The target was a predicted phage recombinase of the RecA/RadA family from Alphaproteobacteria: MKNYVQPGEHLTLTMAAAVVSGQLVRVGSIVGVAQGNAAEGEDVVLVRRGVFDLPKTAAQAWTAGAKVYLTTEGDLTTTASGNTLIGVAVEAAANPSAIGRVLLDGAIR

The starting binder was an antibody Fv: VH: QVQLQESGPGLVKPSQTLSLTCSFSGFSSSALGYRIGWIRQPSGKGLEWLAHIKSKGSTEYNPSLKSRLTISKDTSKNQVSLKITSVTAADTAVYFCARILLAGTFEFSWGQGTLVTVSS VL: DIQMTQSTSSLSASVGDRVTITCRASQSIRNYLNWYQQKPGKAVKLLIYWASNLSSGVPSRFSGSGSGTDYTLTISSLQQEDFATYFCQQFYSYPFTFGQGTKLEIK

Predicted starting complex, target first:
């Protein structure tokens, strides 16, 4: 097999804007958590799957198993309209918690 | 390097509106995940988070003060403003601007603070 | 609102002492807690983030521990420059809230 490049669970991509380690990053339809800091124009590894504590839309309660979507502000919400599905809540989160625990499934949508 | 500088009136009369400005530099205005917010500290007392605003303008307010607070931003000037209406002596405090990260290291980067006194 | 309580408002200690400062949350905050140092006339300084991680440039004599509702800041061998006020702060839930502070004084 001469066309295999890498496993794809982690992707090294060039950042269009500065990012910090642990930030949820979107590059086109790719969503992942930055493994380190990067300036604009620098590469960083994105982790596409796993369970992460991530910023949540405050005025919203989550139940375990709820679908979770990424907003243009970078917060997570259970509101589907205008947002991108990225995974599911692995436990409940209260209104008004700032953080929710999310399984990122690595699926492209 | 992240830098934040508060600017305020120093003295405000009771019942008036307190206006504060935070000028910031050293981070990209296009980056997501950053919040700019305000924290205050009355003399000899604890710190109180007031509000913050995100890069695209959505806001969070401390519910105990929400009816009197307005936070806004001017991206062309790299400035964030806070207004507090109907001030009383209880609003006398040092006011800090901060960049708030809720990703990765979860750090607050603080300004030096500006004292505002509410007095006749 | 999550109330943060520092049961001790003032501590007296000597240089070289081991000091612990405690902080209790009114509900679990799952280690979403920072520790700060404030000296009169100085900017607030982050010491510990995520309950136990040492901030850049902070001496290794500082450490943080705890989970759930109970957290501690430890200074293993107190130095002259460590006399200050120390605050805990939760960032798990809005509004973000702070302990009332523990002032560490020379004995």
């Amino acid at each position: 097999m001469k066309n295999y490049v890498q496993p794809g669970e982690h992707l090294t991509l060039t950042m269009a804007a500065a990012v910090v380690s642990g930030q949820l990053v979107r590059v086109g339809s790719i969503v992942g958590v930055a493994q380190g800091n990067a300036a604009e124009g620098e590469d960083v590894v994105l982790v596409r799957r796993g369970v992460f504590d991530l910023p949540k839309t405050a005025a919203q309660a989550w139940t375990a198993g709820a679908k979770v979507y990424l907003t243009t502000e970078g917060d997570l919400t259970t509101t589907a309209s205008g947002n991108t599905l990225i995974g599911v809540a692995v436990e409940a989160a209260a209104n008004p918690s700032a953080i929710g625990r999310v399984l990122l499934d690595g699926a492209i949508r | 390097q992240v830098q934040l500088q508060e600017s305020g009136p120093g003295l405000v009369k009771p019942s008036q509106t307190l206006s504060l400005t935070c000028s910031f530099s050293g981070f990209s205005s296009s980056a997501l995940g950053y919040r700019i917010g305000w924290i205050r500290q009355p003399s000899g007392k604890g710190l109180e988070w007031l509000a913050h605003i995100k890069s695209k303008g959505s806001t969070e307010y401390n519910p105990s003060l929400k009816s009197r607070l307005t936070i806004s931003k001017d991206t062309s000037k790299n400035q964030v403003s806070l207004k507090i209406t109907s001030v009383t002596a209880a609003d006398t405090a040092v006011y800090f601007c901060a960049r708030i990260l809720l990703a990765g290291t979860f750090e607050f980067s603080w300004g030096q603070g500006t004292l505002v006194t509410v007095s006749s | 609102d999550i109330q943060m309580t520092q049961s001790t408002s003032s501590l007296s200690a000597s240089v070289g002492d081991r000091v612990t400062i405690t902080c209790r949350a009114s509900q679990s905050i799952r280690n979403y807690l920072n520790w700060y140092q404030q000296k009169p006339g100085k900017a607030v300084k982050l010491l510990i983030y995520w309950a136990s991680n040492l901030s850049s440039g902070v001496p290794s004599r500082f450490s943080g521990s705890g989970s759930g509702t109970d957290y501690t800041l430890t200074i293993s061998s107190l130095q002259q420059e460590d006399f200050a006020t120390y605050f805990c702060q939760q960032f798990y839930s809005y509004p973000f809230t702070f302990g009332q502070g523990t002032k560490l004084e020379i004995k």

The site combined strands and loops. Target Glu73 and Asp75 formed an acidic patch facing CDR-H1 and CDR-H2, while Pro55, Ala58, Pro96, Ala98 and Ile99 offered nonpolar surface and exposed backbone to CDR-H3 and the light chain. All structures and effects on binding described here came from computation, not measurement. Numbering is sequential along each chain, and residues without a heavy-chain or light-chain label belong to the target. Each trial was compared with the reference, the best design up to that point.

Trial 1 combined heavy-chain R35F with light-chain Y94D. The arginine had formed a salt bridge with Asp75; the tyrosine had lain against Ala58, Pro96 and Ala98, its backbone hydrogen-bonded to that of Pro96. The modelled interaction became much weaker. The phenylalanine found no steady partner and the aspartate only grazed Ala58. Losing a charge pair and putting a carboxylate beside nonpolar surface could both have contributed.

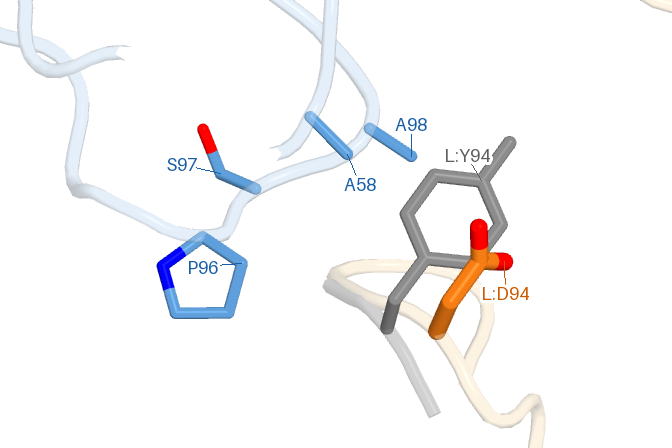
Light-chain Y94D beside Ala58, Pro96, Ser97 and Ala98, with the old side chain gray, the new one orange and target residues blue. Here and below, any dashes link polar atoms that lie close in one sampled model; some don't hold up in repeat predictions, and the text doesn't count them.

Trial 2 made heavy-chain K56G with light-chain R30S and Y92E. The lysine had rested on Glu73, the arginine had paired with Glu91 close to the like charge of Arg101, and the tyrosine had shared a backbone hydrogen bond with Ala98. The set was predicted to be neutral. Backbone bonds to Glu73 and Ala98 survived, while the serine made no lasting contact. Relief of repulsion may have offset the lost salt bridge.

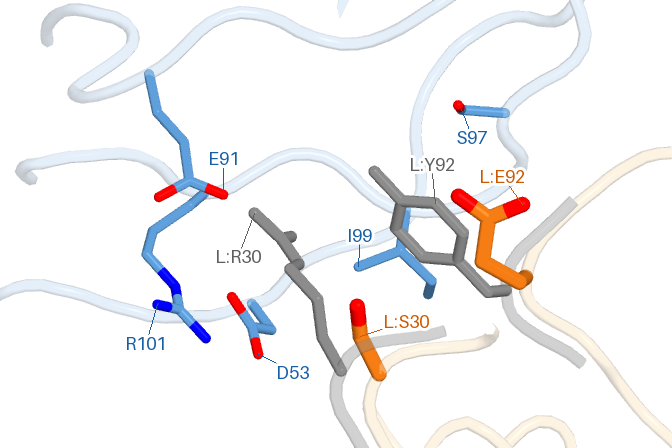
Light-chain Y92E and R30S with target Asp53, Glu91, Ser97, Ile99 and Arg101.

In trial 3, light-chain Y94F removed the hydroxyl from the ring lying against Ala58, Pro96 and Ala98. The variant roughly matched the reference in silico and was not kept. Phenylalanine preserved the packing and the backbone bond, suggesting that the hydroxyl added little.

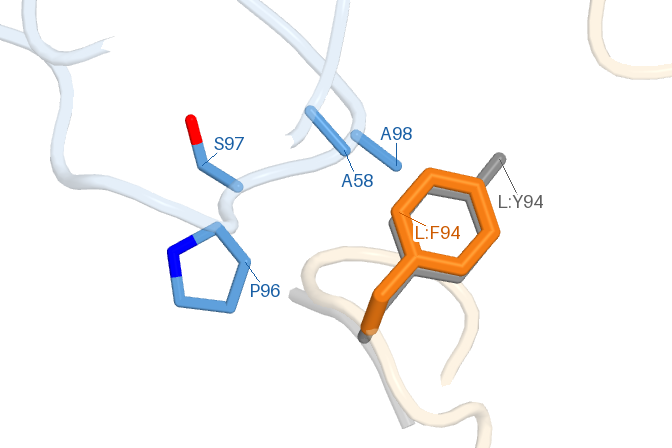
Light-chain Y94F with target Ala58, Pro96, Ser97 and Ala98.

Trial 4 introduced heavy-chain R35G, K54L and S58T. Both basic residues had formed salt bridges with Asp75, and the serine had hydrogen-bonded to Glu73. Together the changes were predicted to be deleterious. Glycine made no steady contact, and leucine and threonine merely brushed the acidic patch, probably leaving its carboxylates short of polar partners.

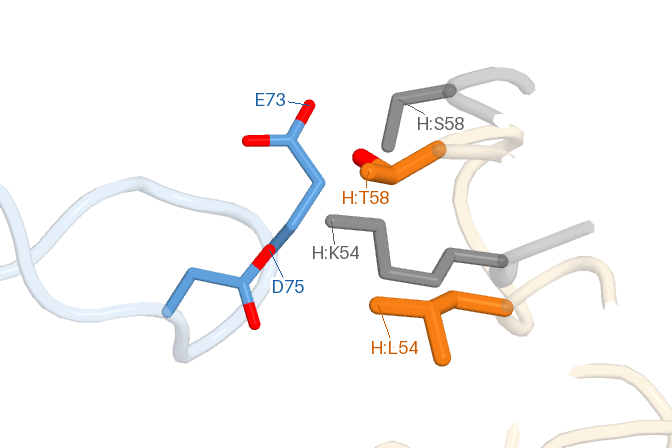
Heavy-chain K54L and S58T with target Glu73 and Asp75.

Trial 5, light-chain S55G, altered a CDR-L2 residue with no persistent target contact. The modelled interaction was essentially unchanged. Glycine did not engage the target either, as expected for a position outside the interface.

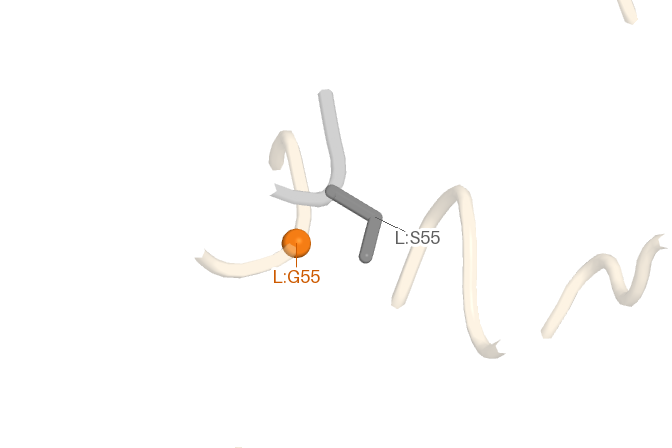
Light-chain S55G, with no target residue near enough to be drawn.

Trial 6 joined heavy-chain K56N to light-chain Y92S and Y94L. The old residues had made backbone bonds to Glu73, Ala98 and Pro96, respectively, with the lysine also leaning on Glu73 and light-chain Tyr94 covering Ala58, Pro96 and Ala98. This variant outperformed the reference in silico and replaced it. Those backbone bonds persisted, leucine retained the packing on Ala58, and asparagine added a hydrogen bond to Glu73. Heavy-chain Phe106 gained contact with Pro55, although heavy-chain Gly57 and Ser58 lost their backbone bonds to Glu73. The new hydrogen bond and packing may have helped, but no single change could be credited.

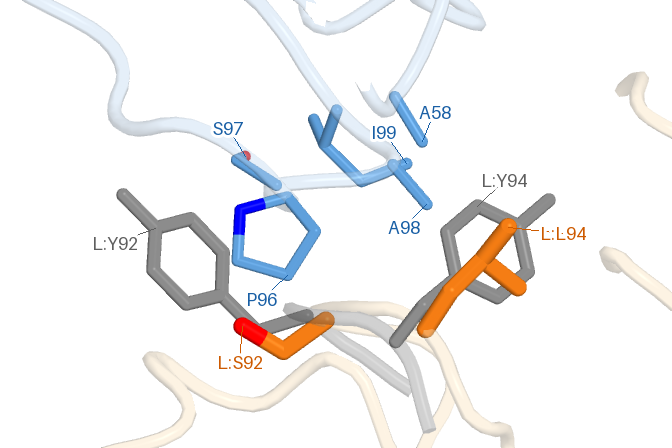
Light-chain Y94L and Y92S with target Ala58 and Pro96 through Ile99.

In trial 7, light-chain L94Y put tyrosine back where leucine had touched Ala58 and bonded to the Pro96 backbone. The reversal was predicted to be neutral, so leucine stayed. The ring kept both contacts and also reached Ala98; apparently either large hydrophobic side chain sufficed.

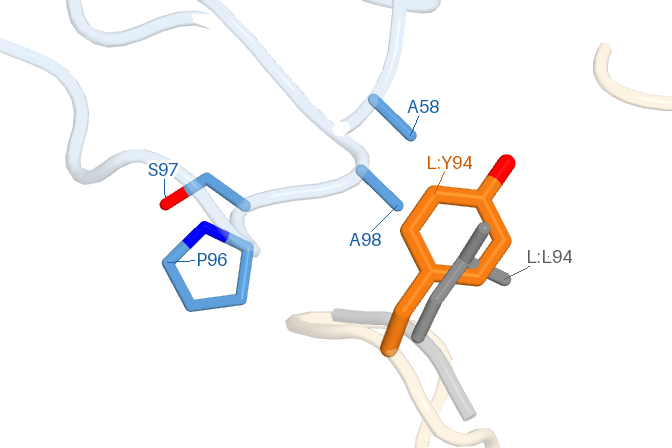
Light-chain L94Y with target Ala58, Pro96, Ser97 and Ala98.

Trial 8 made heavy-chain T105G at a CDR-H3 position that had lacked a steady target contact. The modelled interaction grew stronger, and the change was carried forward. Glycine itself only skimmed Pro55 and Ile99, but neighbouring heavy-chain Gly104 gained a backbone-to-backbone hydrogen bond with Gly22, while heavy-chain Ala103 lost its packing on Gln23. Removing a branched side chain probably let the loop settle differently against the target.

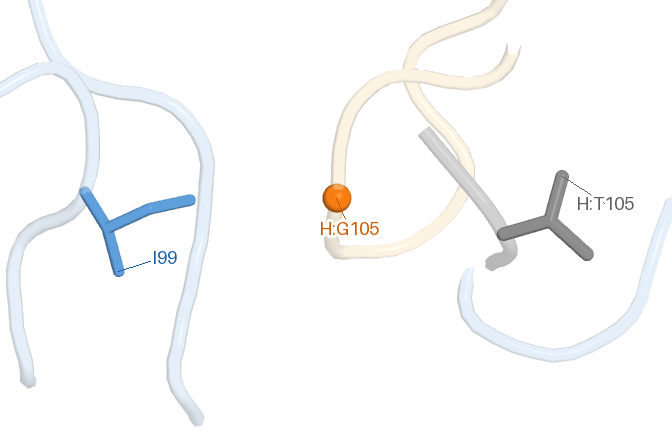
Heavy-chain T105G near target Ile99, with the old binder laid onto the new pose.

Trial 9, heavy-chain R35H, replaced only the arginine paired with Asp75. It underperformed the reference in silico. Histidine, shorter and mostly uncharged at neutral pH, made no stable contact, which pointed to the salt bridge as a contribution in its own right.

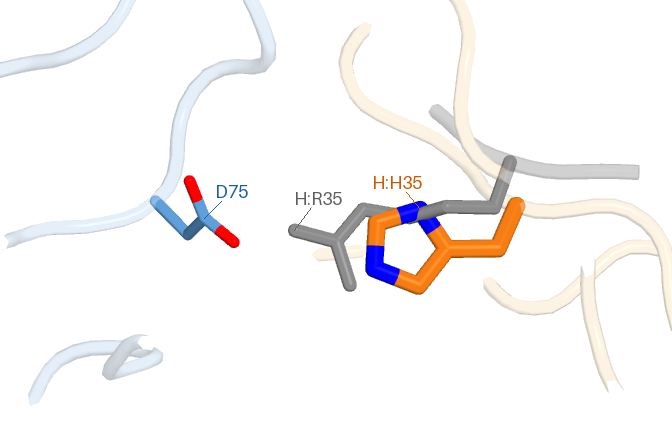
Heavy-chain R35H with target Asp75.

Trial 10 combined heavy-chain S55D and F106L with light-chain F91Y. The serine had hydrogen-bonded to Glu73, the heavy-chain ring had spanned Pro55, Ala98 and Ile99, and the light-chain ring had touched Ile99. The combination was predicted to be strongly deleterious. Aspartate lost hold of Glu73, leucine retained only Ile99, and tyrosine packed much as its predecessor had. Charge repulsion and reduced nonpolar coverage were both plausible causes.

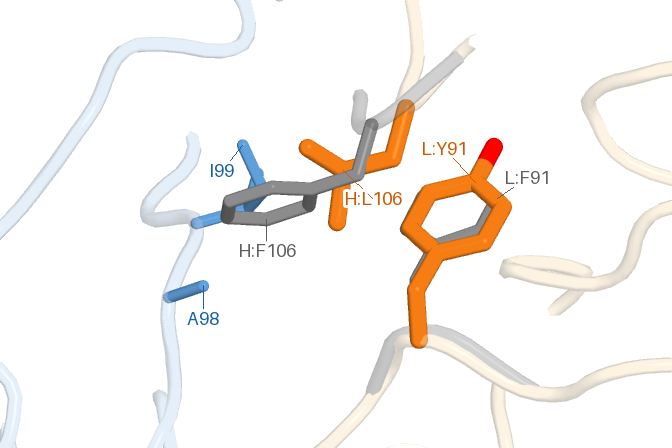
Heavy-chain F106L and light-chain F91Y near target Ala98 and Ile99, with the old binder laid onto the new pose.

Trial 11 comprised heavy-chain E60M, A103Q and F106M. The glutamate had grazed Ala58 and the alanine the stretch from Val20 to Gln23, while the phenylalanine had covered Pro55, Ala98 and Ile99. The modelled interaction weakened. Heavy-chain Met60 and Gln103 gained packing on Ala59 and Val20, respectively, but heavy-chain Met106 missed Ile99 and heavy-chain Asn56 lost its side-chain bond to Glu73. The added contacts seemingly did not repay such losses.

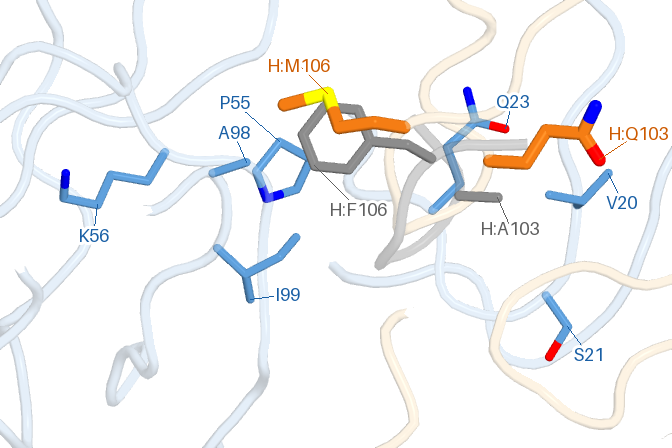
Heavy-chain F106M and A103Q with target residues including Val20, Gln23, Pro55, Ala98 and Ile99.

In trial 12, heavy-chain N56G and F106L replaced the amide bonded to Glu73 and the ring over Pro55, Ala98 and Ile99. The pair underperformed in silico. Glycine kept only its backbone bond, and leucine had no steady contact. Nearby binder backbone formed new bonds to Glu73, apparently too little compensation for the lost side-chain contacts.

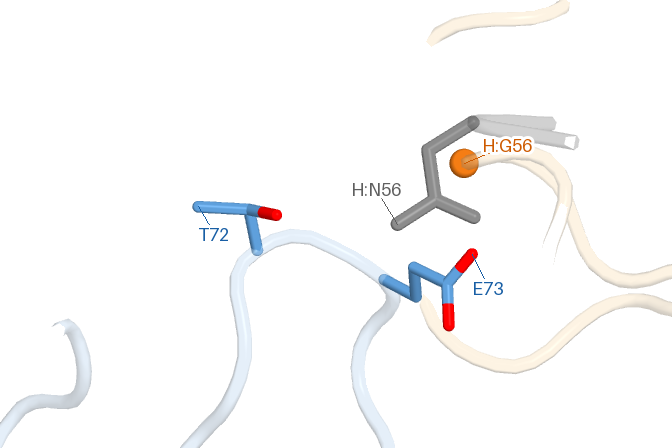
Heavy-chain N56G with target Thr72 and Glu73.

Trial 13 paired heavy-chain N56G with light-chain S92Y, at residues that had bonded to Glu73 and Ala98, respectively. The predicted effect was deleterious. Both backbone bonds remained, but the asparagine's packing and side-chain bond disappeared. That loss was a possible cause, although glycine had been tolerated in place of lysine in trial 2 and a cost from the tyrosine could not be excluded.

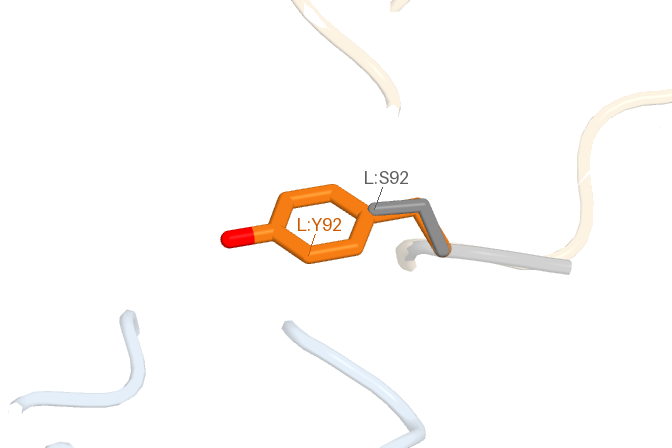
Light-chain S92Y, with no target residue near enough to be drawn.

Trial 14 made heavy-chain R35Y and L102V, where arginine had paired with Asp75 and leucine had rested on Pro55. A weaker modelled interaction resulted. Valine still met Pro55, but tyrosine scarcely reached Asp75, and the bond between heavy-chain Gly104 and target Gly22 was lost. The result again fitted a need for positive charge opposite Asp75, without isolating it.

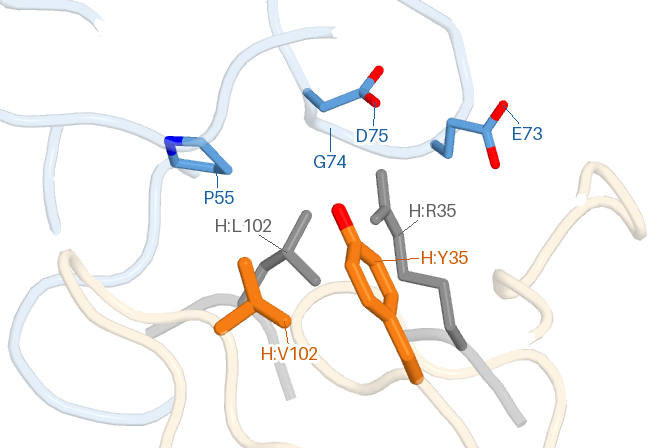
Heavy-chain L102V and R35Y with target Pro55, Glu73, Gly74 and Asp75.

Trial 15 brought together heavy-chain L32F and light-chain R30S and L94Y. The old side chains had contacted Glu73, Glu91 and Ala58, respectively. In silico, the variant performed about as well as the reference, which was retained. Phenylalanine spread over Arg26, Leu70, Thr72 and Gly74, tyrosine added Ala98, and serine gave up the salt bridge. Gains and losses may have cancelled, but the contacts did not settle this.

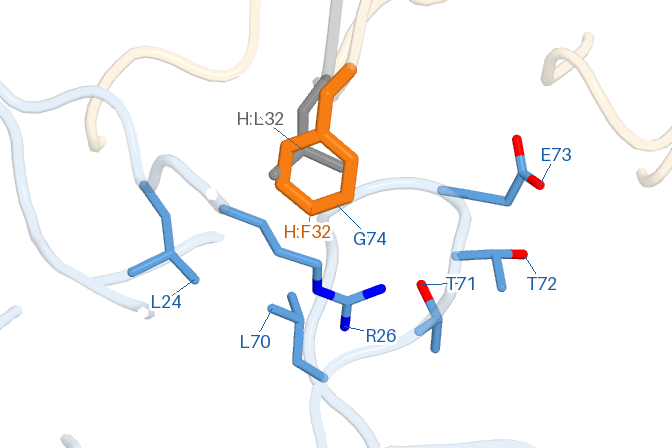
Heavy-chain L32F with target Leu24, Arg26 and Leu70 through Gly74.

Trial 16 combined heavy-chain S58R and E60Q with light-chain L94T. The serine and glutamate had lightly touched Glu73 and Ala58, respectively, while the leucine had packed against Ala58. The variant underperformed by a wide margin in silico. Arginine found no partner, glutamine remained marginal, and threonine kept only the backbone bond to Pro96. Heavy-chain Asn56 also lost its side-chain bond to Glu73. Lost packing and a disturbed CDR-H2 may both have mattered.

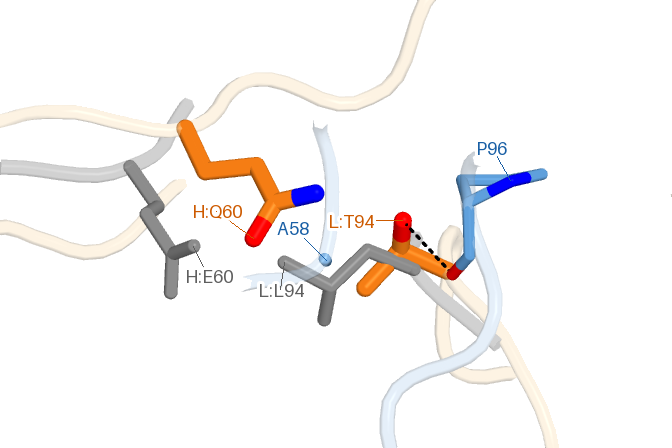
Light-chain L94T and heavy-chain E60Q with target Ala58 and Pro96.

Trial 17 made heavy-chain L32F and N56K. Both old residues had lain against Glu73, the asparagine also hydrogen-bonding to it. The pair was predicted to be beneficial and entered the reference. Phenylalanine covered Arg26, Leu70, Thr72, Glu73 and Gly74, while lysine lay along Thr72 and Glu73 and kept the backbone bond. Heavy-chain Gly57 and Ser58 regained hydrogen bonds to Glu73. Broader packing and a better-seated CDR-H2 probably acted together, since the same ring had brought no net gain among the changes of trial 15.

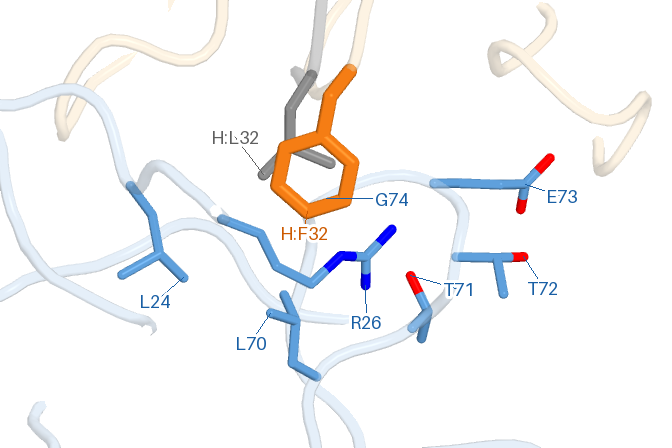
Heavy-chain L32F beside target Leu24, Arg26 and Leu70 through Gly74.

Trial 18 introduced heavy-chain G33N and G105A with light-chain S92G. The first glycine had skimmed Glu73 and Gly74, the second Pro55 and Ile99, and the serine had bonded to the Ala98 backbone. The modelled interaction became weaker. The Ala98 bond persisted and asparagine bonded to the Leu24 backbone, but alanine made no steady contact and heavy-chain Phe32 lost Leu70 and Thr72. Side chains added at the glycines may have displaced their loops.

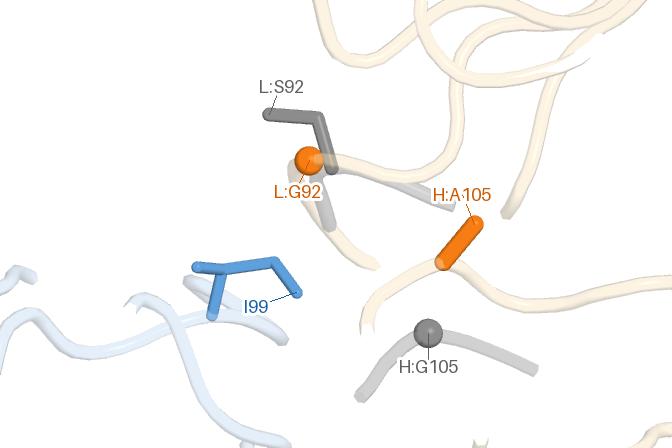
Light-chain S92G and heavy-chain G105A with target Ile99.

The best design overall came from trial 17 and far outperformed the start in silico. It carried heavy-chain L32F and T105G and light-chain Y92S and Y94L, with heavy-chain position 56 returned to its original lysine: VH: QVQLQESGPGLVKPSQTLSLTCSFSGFSSSAFGYRIGWIRQPSGKGLEWLAHIKSKGSTEYNPSLKSRLTISKDTSKNQVSLKITSVTAADTAVYFCARILLAGGFEFSWGQGTLVTVSS VL: DIQMTQSTSSLSASVGDRVTITCRASQSIRNYLNWYQQKPGKAVKLLIYWASNLSSGVPSRFSGSGSGTDYTLTISSLQQEDFATYFCQQFSSLPFTFGQGTKLEIK

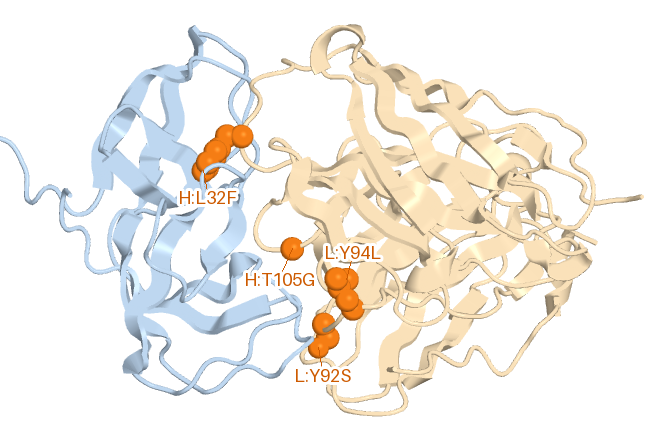
The final complex, with the target pale blue, the binder pale orange and side chains that differ from the start shown as orange spheres.

At the acidic patch, the predictions favored heavy-chain Arg35 and Lys54 opposite Asp75, with the clearest evidence for the arginine. Glu73 was best served by hydrogen bonds from heavy-chain Lys56, Gly57 and Ser58, alongside the broad aromatic contact of heavy-chain Phe32. On the nonpolar surface, they favored heavy-chain Phe106 across Pro55, Ala98 and Ile99, and leucine or an aromatic residue at light-chain position 94 against Ala58. Backbone bonds to Gly22, Pro96 and Ala98 completed the interface, the first apparently helped by glycine at heavy-chain position 105.

The predictions argued against replacing heavy-chain Arg35. On the less direct evidence of combined changes, they also disfavored losing the ring of heavy-chain Phe106, placing a small polar or acidic residue at light-chain position 94, putting aspartate at heavy-chain position 55 or arginine at heavy-chain position 58, and enlarging heavy-chain Gly33 and Gly105.